# Meeting an arginine: a minibinder for a Gonapodya ABM domain

An arginine sits on a helix of the ABM domain-containing protein from Gonapodya prolifera, with glutamates on one side and a largely nonpolar patch on the other. That surface was the site for a 69-residue helical minibinder. Every structure and binding effect described here was inferred by computation, and none was observed in an experiment.

Target sequence: MVIRTVAVLKAKKEQAEEVGKILADGAKAVKLNEPGCIEYTLLQDKSDPAVFIFVEQWKDEAAVEAHRTAPHFIEMNKKLKGKMGGAPSIHRVEPKA

Starting binder: SREEVDRLADKIMELYMASPDDDDEADKILEEAIYLMAKFRGDGFRNEDGLRELAERLEELAREMEKAQ

Predicted structure:
């Protein structure tokens, strides 16, 4: 069953451009290296450029487990450390309509 | 339970991303969490007992990371 996640990330204002580049590179690596990834779309809020959103779909739980332990995902998070303006919010979701 | 594992894995990542850049203890805690999650993907650990054990160990790591901050 498809697993759907929405992650909302807030960068420090002065780090927003760099965070955006780190996240974009990370998204490319996920799409290239993770066959269980159905969607990994990076969005940026038009009113607050420090706000980024990942919209994610995974084929199954095994794909999510693989993503959590993937070297490119871990490296992306290490690059982000110290640049965030707060804890991200991660939402496991299902279609409501 | 799977839901507890998912919640705790997300919590650890949230705490990690909020940690200071120079917090080497947070790096070590994340590495242990990743090791455990990789280990518990193996055969023999994908049952209720394995999920409960993984959740308990991840909870301990989340508490350690909170204290490091």
């Amino acid at each position: 069953m498809v697993i759907r996640t929405v992650a909302v990330l807030k960068a420090k204002k002065e780090q927003a451009e760099e965070v955006g580049k780190i996240l974009a590179d990370g998204a490319k690596a996920v799409k290239l290296n993770e066959p269980g990834c159905i969607e990994y779309t990076l969005l940026q809020d038009k009113s607050d450029p420090a706000v980024f959103i990942f919209v994610e779909q995974w084929k199954d739980e095994a794909a999510v487990e693989a993503h959590r332990t993937a070297p490119h995902f871990i490296e992306m998070n290490k690059k982000l450390k110290g640049k965030m303006g707060g804890a991200p919010s991660i939402h496991r979701v299902e279609p409501k309509a | 339970s799977r839901e507890e594992v998912d919640r705790l894995a997300d919590k650890i990542m949230e705490l990690y991303m909020a940690s200071p850049d120079d917090d080497d203890e947070a790096d070590k805690i994340l590495e242990e969490a990743i090791y455990l999650m990789a280990k518990f993907r193996g055969d023999g650990f994908r049952n209720e007992d394995g999920l409960r054990e993984l959740a308990e160990r991840l909870e301990e790591l989340a508490r350690e990371m909170e204290k490091a901050q």

That arginine, the target's R68, paired with D6 and D10 on the binder's first helix. Farther along, the binder's M17 lay against the target's L80, M84 and P88, and a connecting loop passed the target's K81. The second helix crossed the target's T69 and I74. Each mutant carried two replacements in the binder and was compared with the baseline, the best design up to that point.

## The first helix and the target's arginines

What D10S/M17F did, basically, was reduce predicted binding. The binder's D10 had formed salt bridges with the target's R68 and R92 while touching I90, and M17 had rested on the nonpolar patch. Serine lacks the charge for those bridges, and phenylalanine is less pliable than methionine. Either could have mattered, but the mutant could not be placed reliably, so its contacts were unknown.

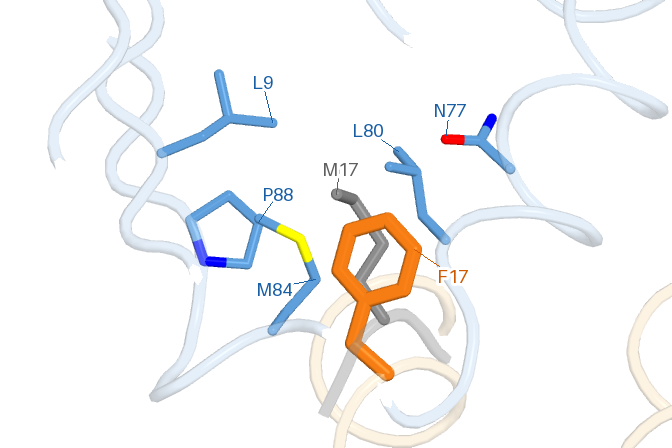
M17F near the target's L80, M84 and P88, with the old side chain in gray, the new one in orange and target residues in blue. Each close-up shows one of several predicted models, with close polar atoms joined by dashes; a bond that most other predictions lack is treated as absent in the text.

For D6M/D10S, the computed call was that binding went down. The binder's D6 had bridged to the target's R68 and leaned on R92, though it also sat close to the like-charged E61. This mutant had no dependable binding geometry either. Removing both aspartates plausibly left the target's arginines short of partners.

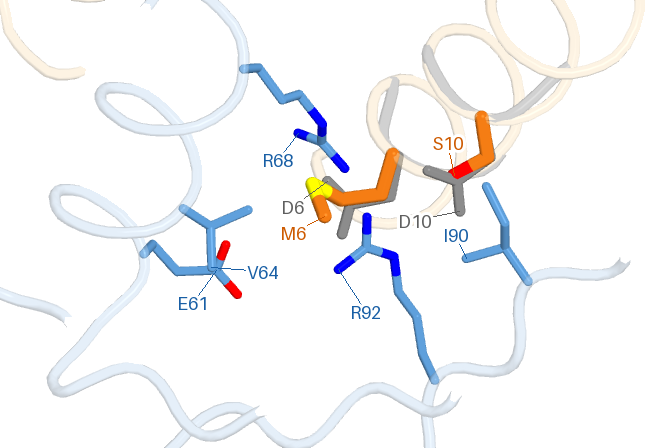
D6M/D10S laid onto the earlier design's pose, near the target's E61, R68, I90 and R92.

Carrying D6E/M17Y, the modelled complex appeared less stable than the baseline. Glutamate kept the charge facing the target's R68 but lengthened its reach, while tyrosine brought a rigid ring and a hydroxyl to the nonpolar patch. With the binder's position uncertain, neither replacement could be singled out.

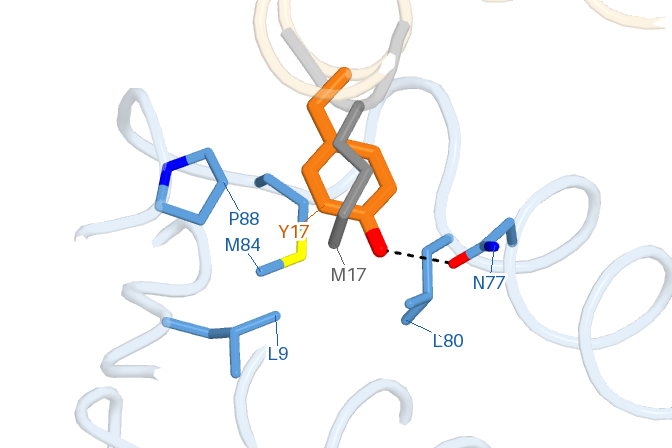
M17Y beside the target's L9, N77, L80, M84 and P88.

The A9R/D21A mutant drew a prediction of greatly weakened binding. The binder's small A9 had sat against the target's R68, whereas D21 had only grazed K81 and G82. No trustworthy arrangement emerged, but a bulky positive side chain beside R68 could have caused both crowding and repulsion.

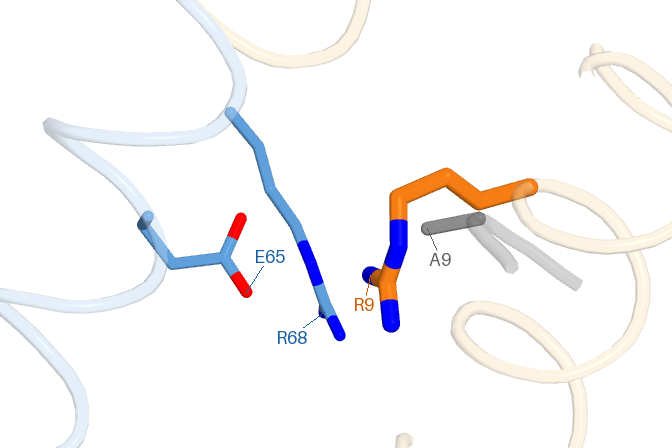
A9R with the target's E65 and R68.

## The connecting loop and the nonpolar contacts

With P20S/I34V, the binder's predicted affinity rose. The new S20, like the proline, only brushed the target's K81, and V34 kept isoleucine's contacts with the target's T69 and I74. Elsewhere, the binder's R2 gained a salt bridge to the target's E61, and M17 traded the target's L80 for L9. A freer loop or a smaller side chain may have let the helices settle differently, though the contacts offered no clear explanation. This mutant became the baseline.

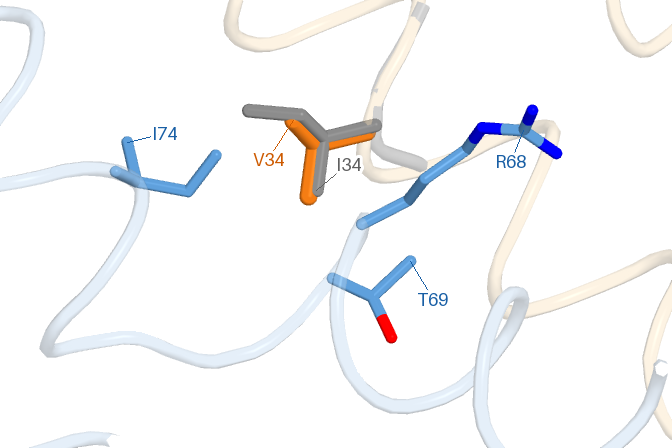
I34V facing the target's R68, T69 and I74.

What D6S/M17N did was sharply reduce predicted binding. It removed the charge that paired with the target's R68 and put a short polar amide where methionine had touched the target's L9 and P88. Both replacements seemed poorly matched to their surroundings, although the model gave no reliable geometry to confirm that.

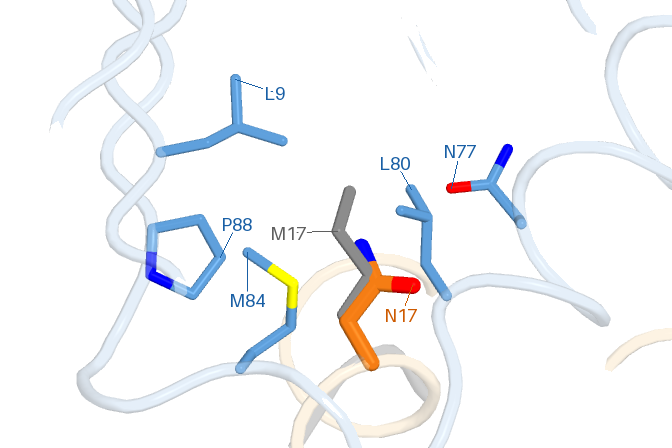
M17N laid onto the earlier design's pose, near the target's L9, L80, M84 and P88.

## Around the target's E61 and E65

The computed call for R2I/S20L was that binding went down. Isoleucine still touched the target's E61 but could not make arginine's salt bridges with E61 and E65. The binder's L20 stayed at the fringe of the target's K81, and A18 gained contact with the target's A87. Lost charge pairing was the likelier cost.

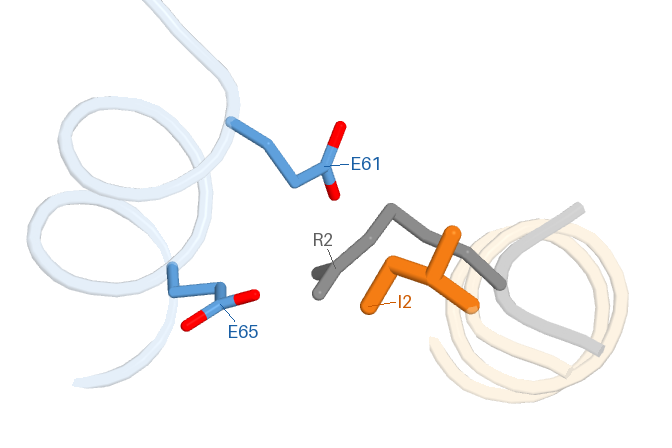
R2I next to the target's E61 and E65.

Carrying D6H/D27Y, the predicted complex appeared far less stable than the baseline. The binder's D6 had bridged to the target's R68, and D27 to the target's K81. Mostly neutral rings could replace neither charge, which may explain why the binder found no well-defined position.

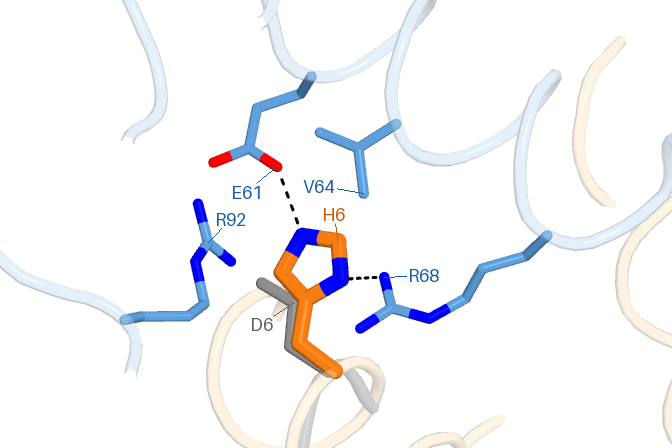
D6H among the target's E61, V64, R68 and R92.

For D6L/F45L, modelled binding was greatly weakened. The binder's L6 touched the target's V64 and E65 and made a backbone hydrogen bond to R92, but the R68 salt bridge was gone. L45 lost phenylalanine's contact with the target's E65. The binder's A9 and M37 also left R68, and R2 no longer rested against E61, suggesting that the disturbance spread across both helices.

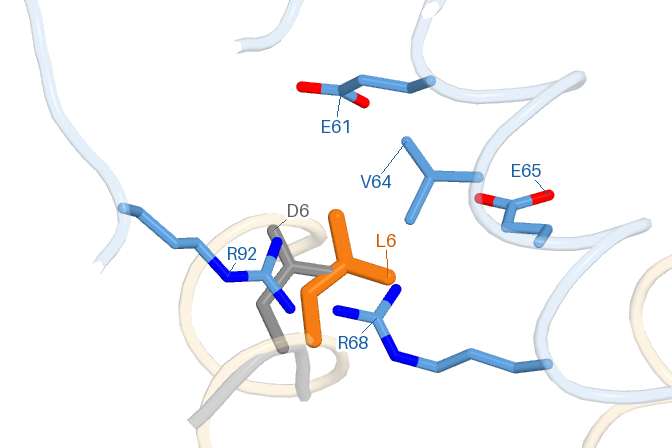
D6L with the target's E61, V64, E65, R68 and R92.

When the binder took on R2G/R41V, its predicted affinity fell. G2 gave up the salt bridges to the target's E61 and E65. V41 still touched E65 but lost arginine's contact with A66 and its hydrogen bond to T69. The binder's D6 now sat near the like-charged E65, and contacts shifted along the first helix. This acidic edge seemed to suit long, positive side chains.

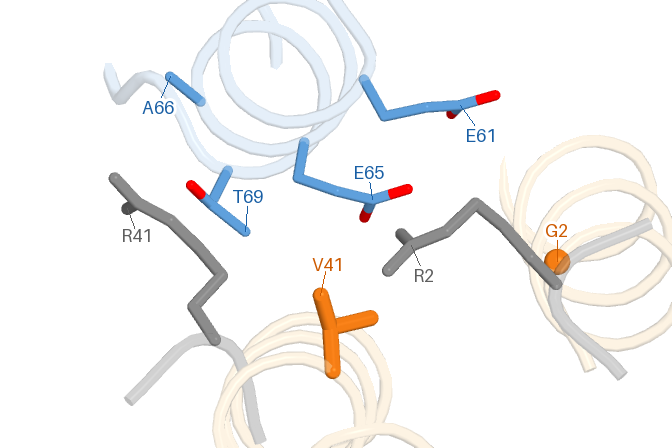
R2G/R41V opposite the target's E61, E65, A66 and T69.

## From the loop back to the charged edge

What D21A/F40Y did, basically, was boost predicted binding. Where the binder's D21 had only skimmed the target, A21 made a backbone hydrogen bond to the target's K81. Position 40 had no lasting target contact with either ring. The binder's M17 regained the target's L80 and A18 met A87, while R2 lost its bridge to E61. A better-seated loop was a plausible reason, though Y40 could have helped indirectly.

Both replacements joined the baseline. D21A's presence here also pointed to A9R as the likelier trouble in the earlier A9R/D21A mutant.

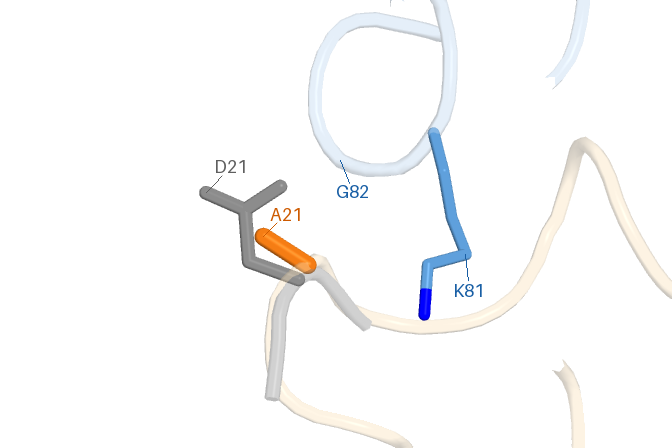
D21A beside the target's K81 and G82.

The call for D6E/M13S was that predicted binding went down. The binder's E6 moved its salt bridge from the target's R68 to R92 and remained near E61. S13 lost methionine's contacts with the target's F73 and N77, presumably because it was too short. Despite a new hydrogen bond from the binder's E14 to the target's I90 backbone, M17 left M84 and R46 lost its bridge to E65.

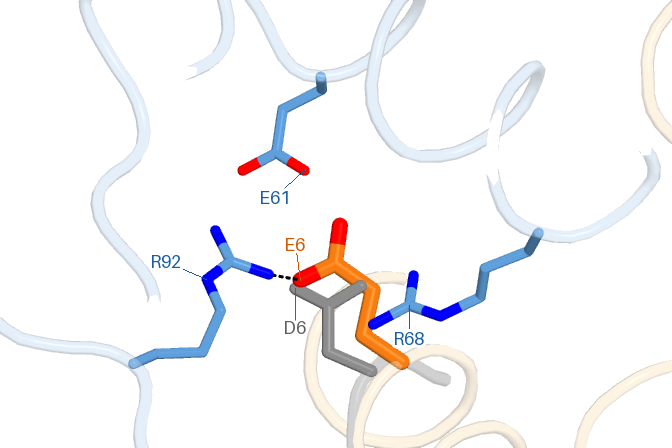
D6E amid the target's E61, R68 and R92.

Carrying D6Q/E31K, the modelled complex appeared much less stable than the baseline. The neutral Q6 only grazed the target's arginines and glutamates, and reversing the charge at binder position 31 ended a salt bridge to the target's K78. The binder's A9, M17 and V34 also lost touch with R68, M84 and T69, respectively. Broken charge pairs may have loosened the nonpolar contacts between them.

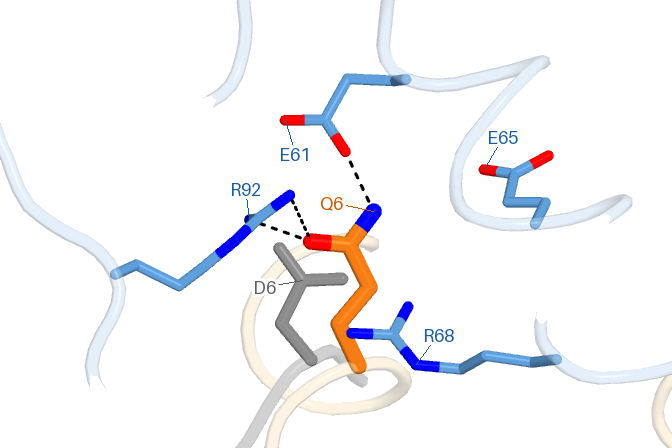
D6Q near the target's E61, E65, R68 and R92.

The V5I/D6M mutant was predicted to bind far more weakly. Binder position 5 made no consistent target contact before or after. M6 lay against the target's E65 and R68 without a salt bridge, while the binder's A9, M13 and V34 lost contact with R68, F73 and T69, respectively. As with leucine, nonpolar contact at position 6 seemed a poor substitute for aspartate.

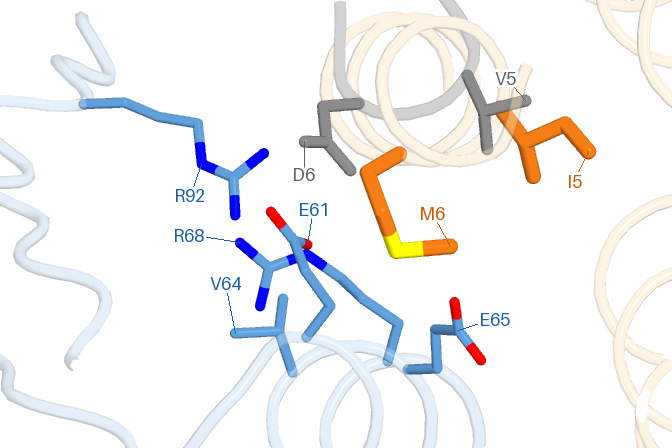
V5I/D6M with the target's E61, V64, E65, R68 and R92.

With R41K/R46D, the binder's expected affinity fell. K41 kept the positive charge but only brushed the target's E65 and A66, and the hydrogen bond to T69 disappeared. D46 lost arginine's salt bridge to E65, and the binder's M17 slipped off L80. Since neither valine nor lysine reproduced R41's contacts, arginine's reach and broad hydrogen-bonding tip may have mattered.

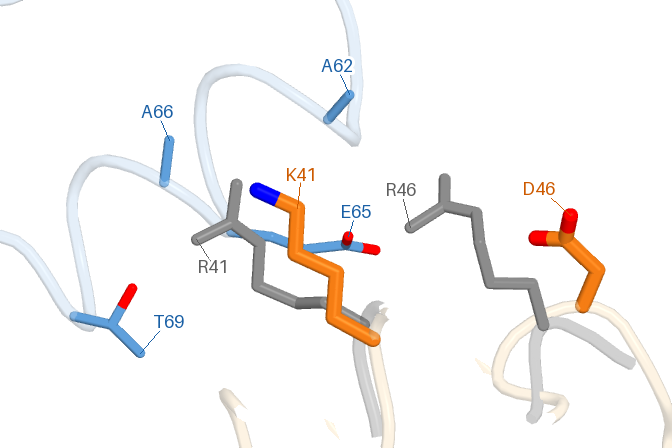
R41K/R46D facing the target's A62, E65, A66 and T69.

## The target's K81 and the neighboring patch

What S19A/L30A did was boost predicted binding. The binder's A19 kept serine's backbone-to-backbone hydrogen bond with the target's G82 and now nestled against K81. A30 gave up only a marginal contact with the target's I74. The binder's S20 gained a backbone hydrogen bond to K81, M13 reached I90 and M17 reached N77, although Y16 left K78 and M17 left the target's L9. The smaller side chains may have allowed a closer fit, and together they entered the baseline.

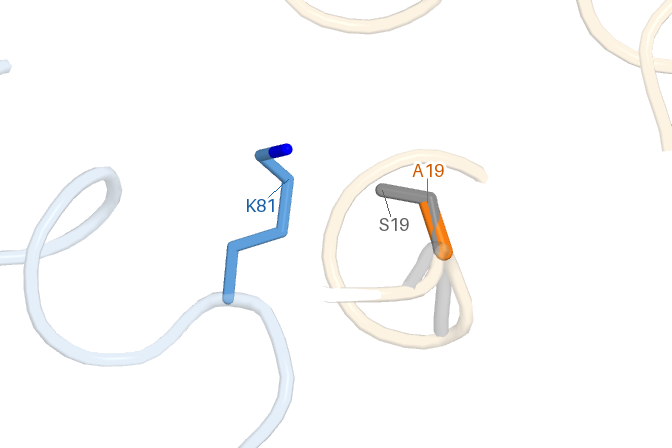
S19A alongside the target's K81.

For A19E/D23L, the computed call was that binding went far down. The binder's E19 lost both the contact with the target's K81 and the hydrogen bond to G82. L23 preserved aspartate's backbone hydrogen bond to K81, and at the other end the binder's R46 lost its bridge to E65. Glutamate may have been too large for a spot that had accepted serine and alanine, though D23L could also have altered the loop.

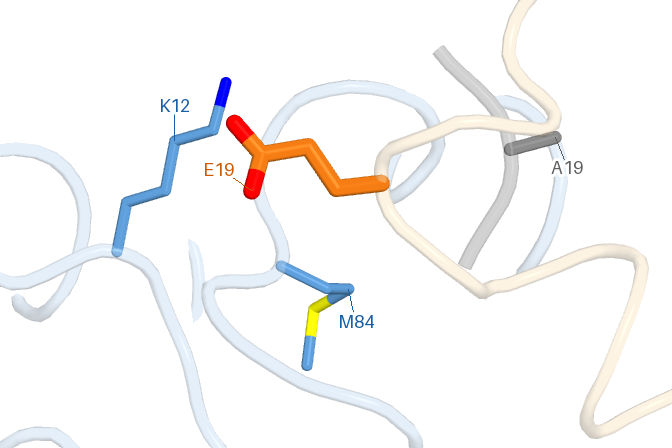
A19E near the target's K12 and M84, with the old binder laid onto the new pose.

Carrying M13Q/M17F, the predicted complex appeared far less stable than the baseline. The binder's Q13 made a hydrogen bond to the target's N77 but gave up methionine's contacts with F73 and I90. F17 touched the same residues as M17, while the binder's A18 left A87 and S20 lost its bond to K81. Lost nonpolar contact at position 13 was a likely cost, and the ring may also have nudged the loop away.

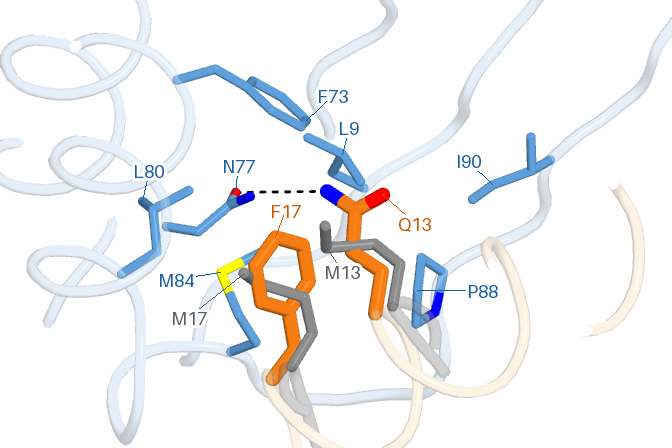
M13Q/M17F against the target's F73, N77, L80, M84, P88 and I90.

## The whole interface

The best design was the one completed by S19A/L30A, which also carried P20S/I34V and D21A/F40Y. It was predicted to bind far better than the starting binder, and its interface was modelled with confidence.

Final binder: SREEVDRLADKIMELYMAASADDDEADKIAEEAVYLMAKYRGDGFRNEDGLRELAERLEELAREMEKAQ

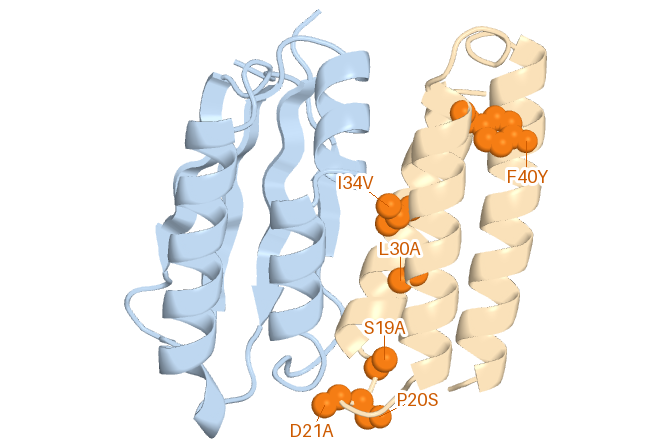
The final complex, with the target in pale blue, the binder in pale orange and side chains that differ from the start as orange spheres.

Because replacements came in pairs, the preferences of single positions remain inferences. Around the target's R68 and R92, the predictions favored aspartates at binder positions 6 and 10, with a small alanine at 9. Every mutant that replaced D6 fared worse, even with glutamate. Along the target's acidic edge, they favored arginines at binder positions 2, 41 and 46.

For the patch spanning the target's F73, L80, M84, P88 and I90, the predictions favored flexible, nonpolar methionines at binder positions 13 and 17, with valine at 34 covering nearby T69 and I74. At the target's K81, they favored small residues at binder positions 19 to 21, backbone hydrogen bonds from the loop and an acidic partner at 27. The changes they argued against were removing or reversing the paired charges, adding bulk at 9 or 19, and putting polar or aromatic side chains in place of those methionines.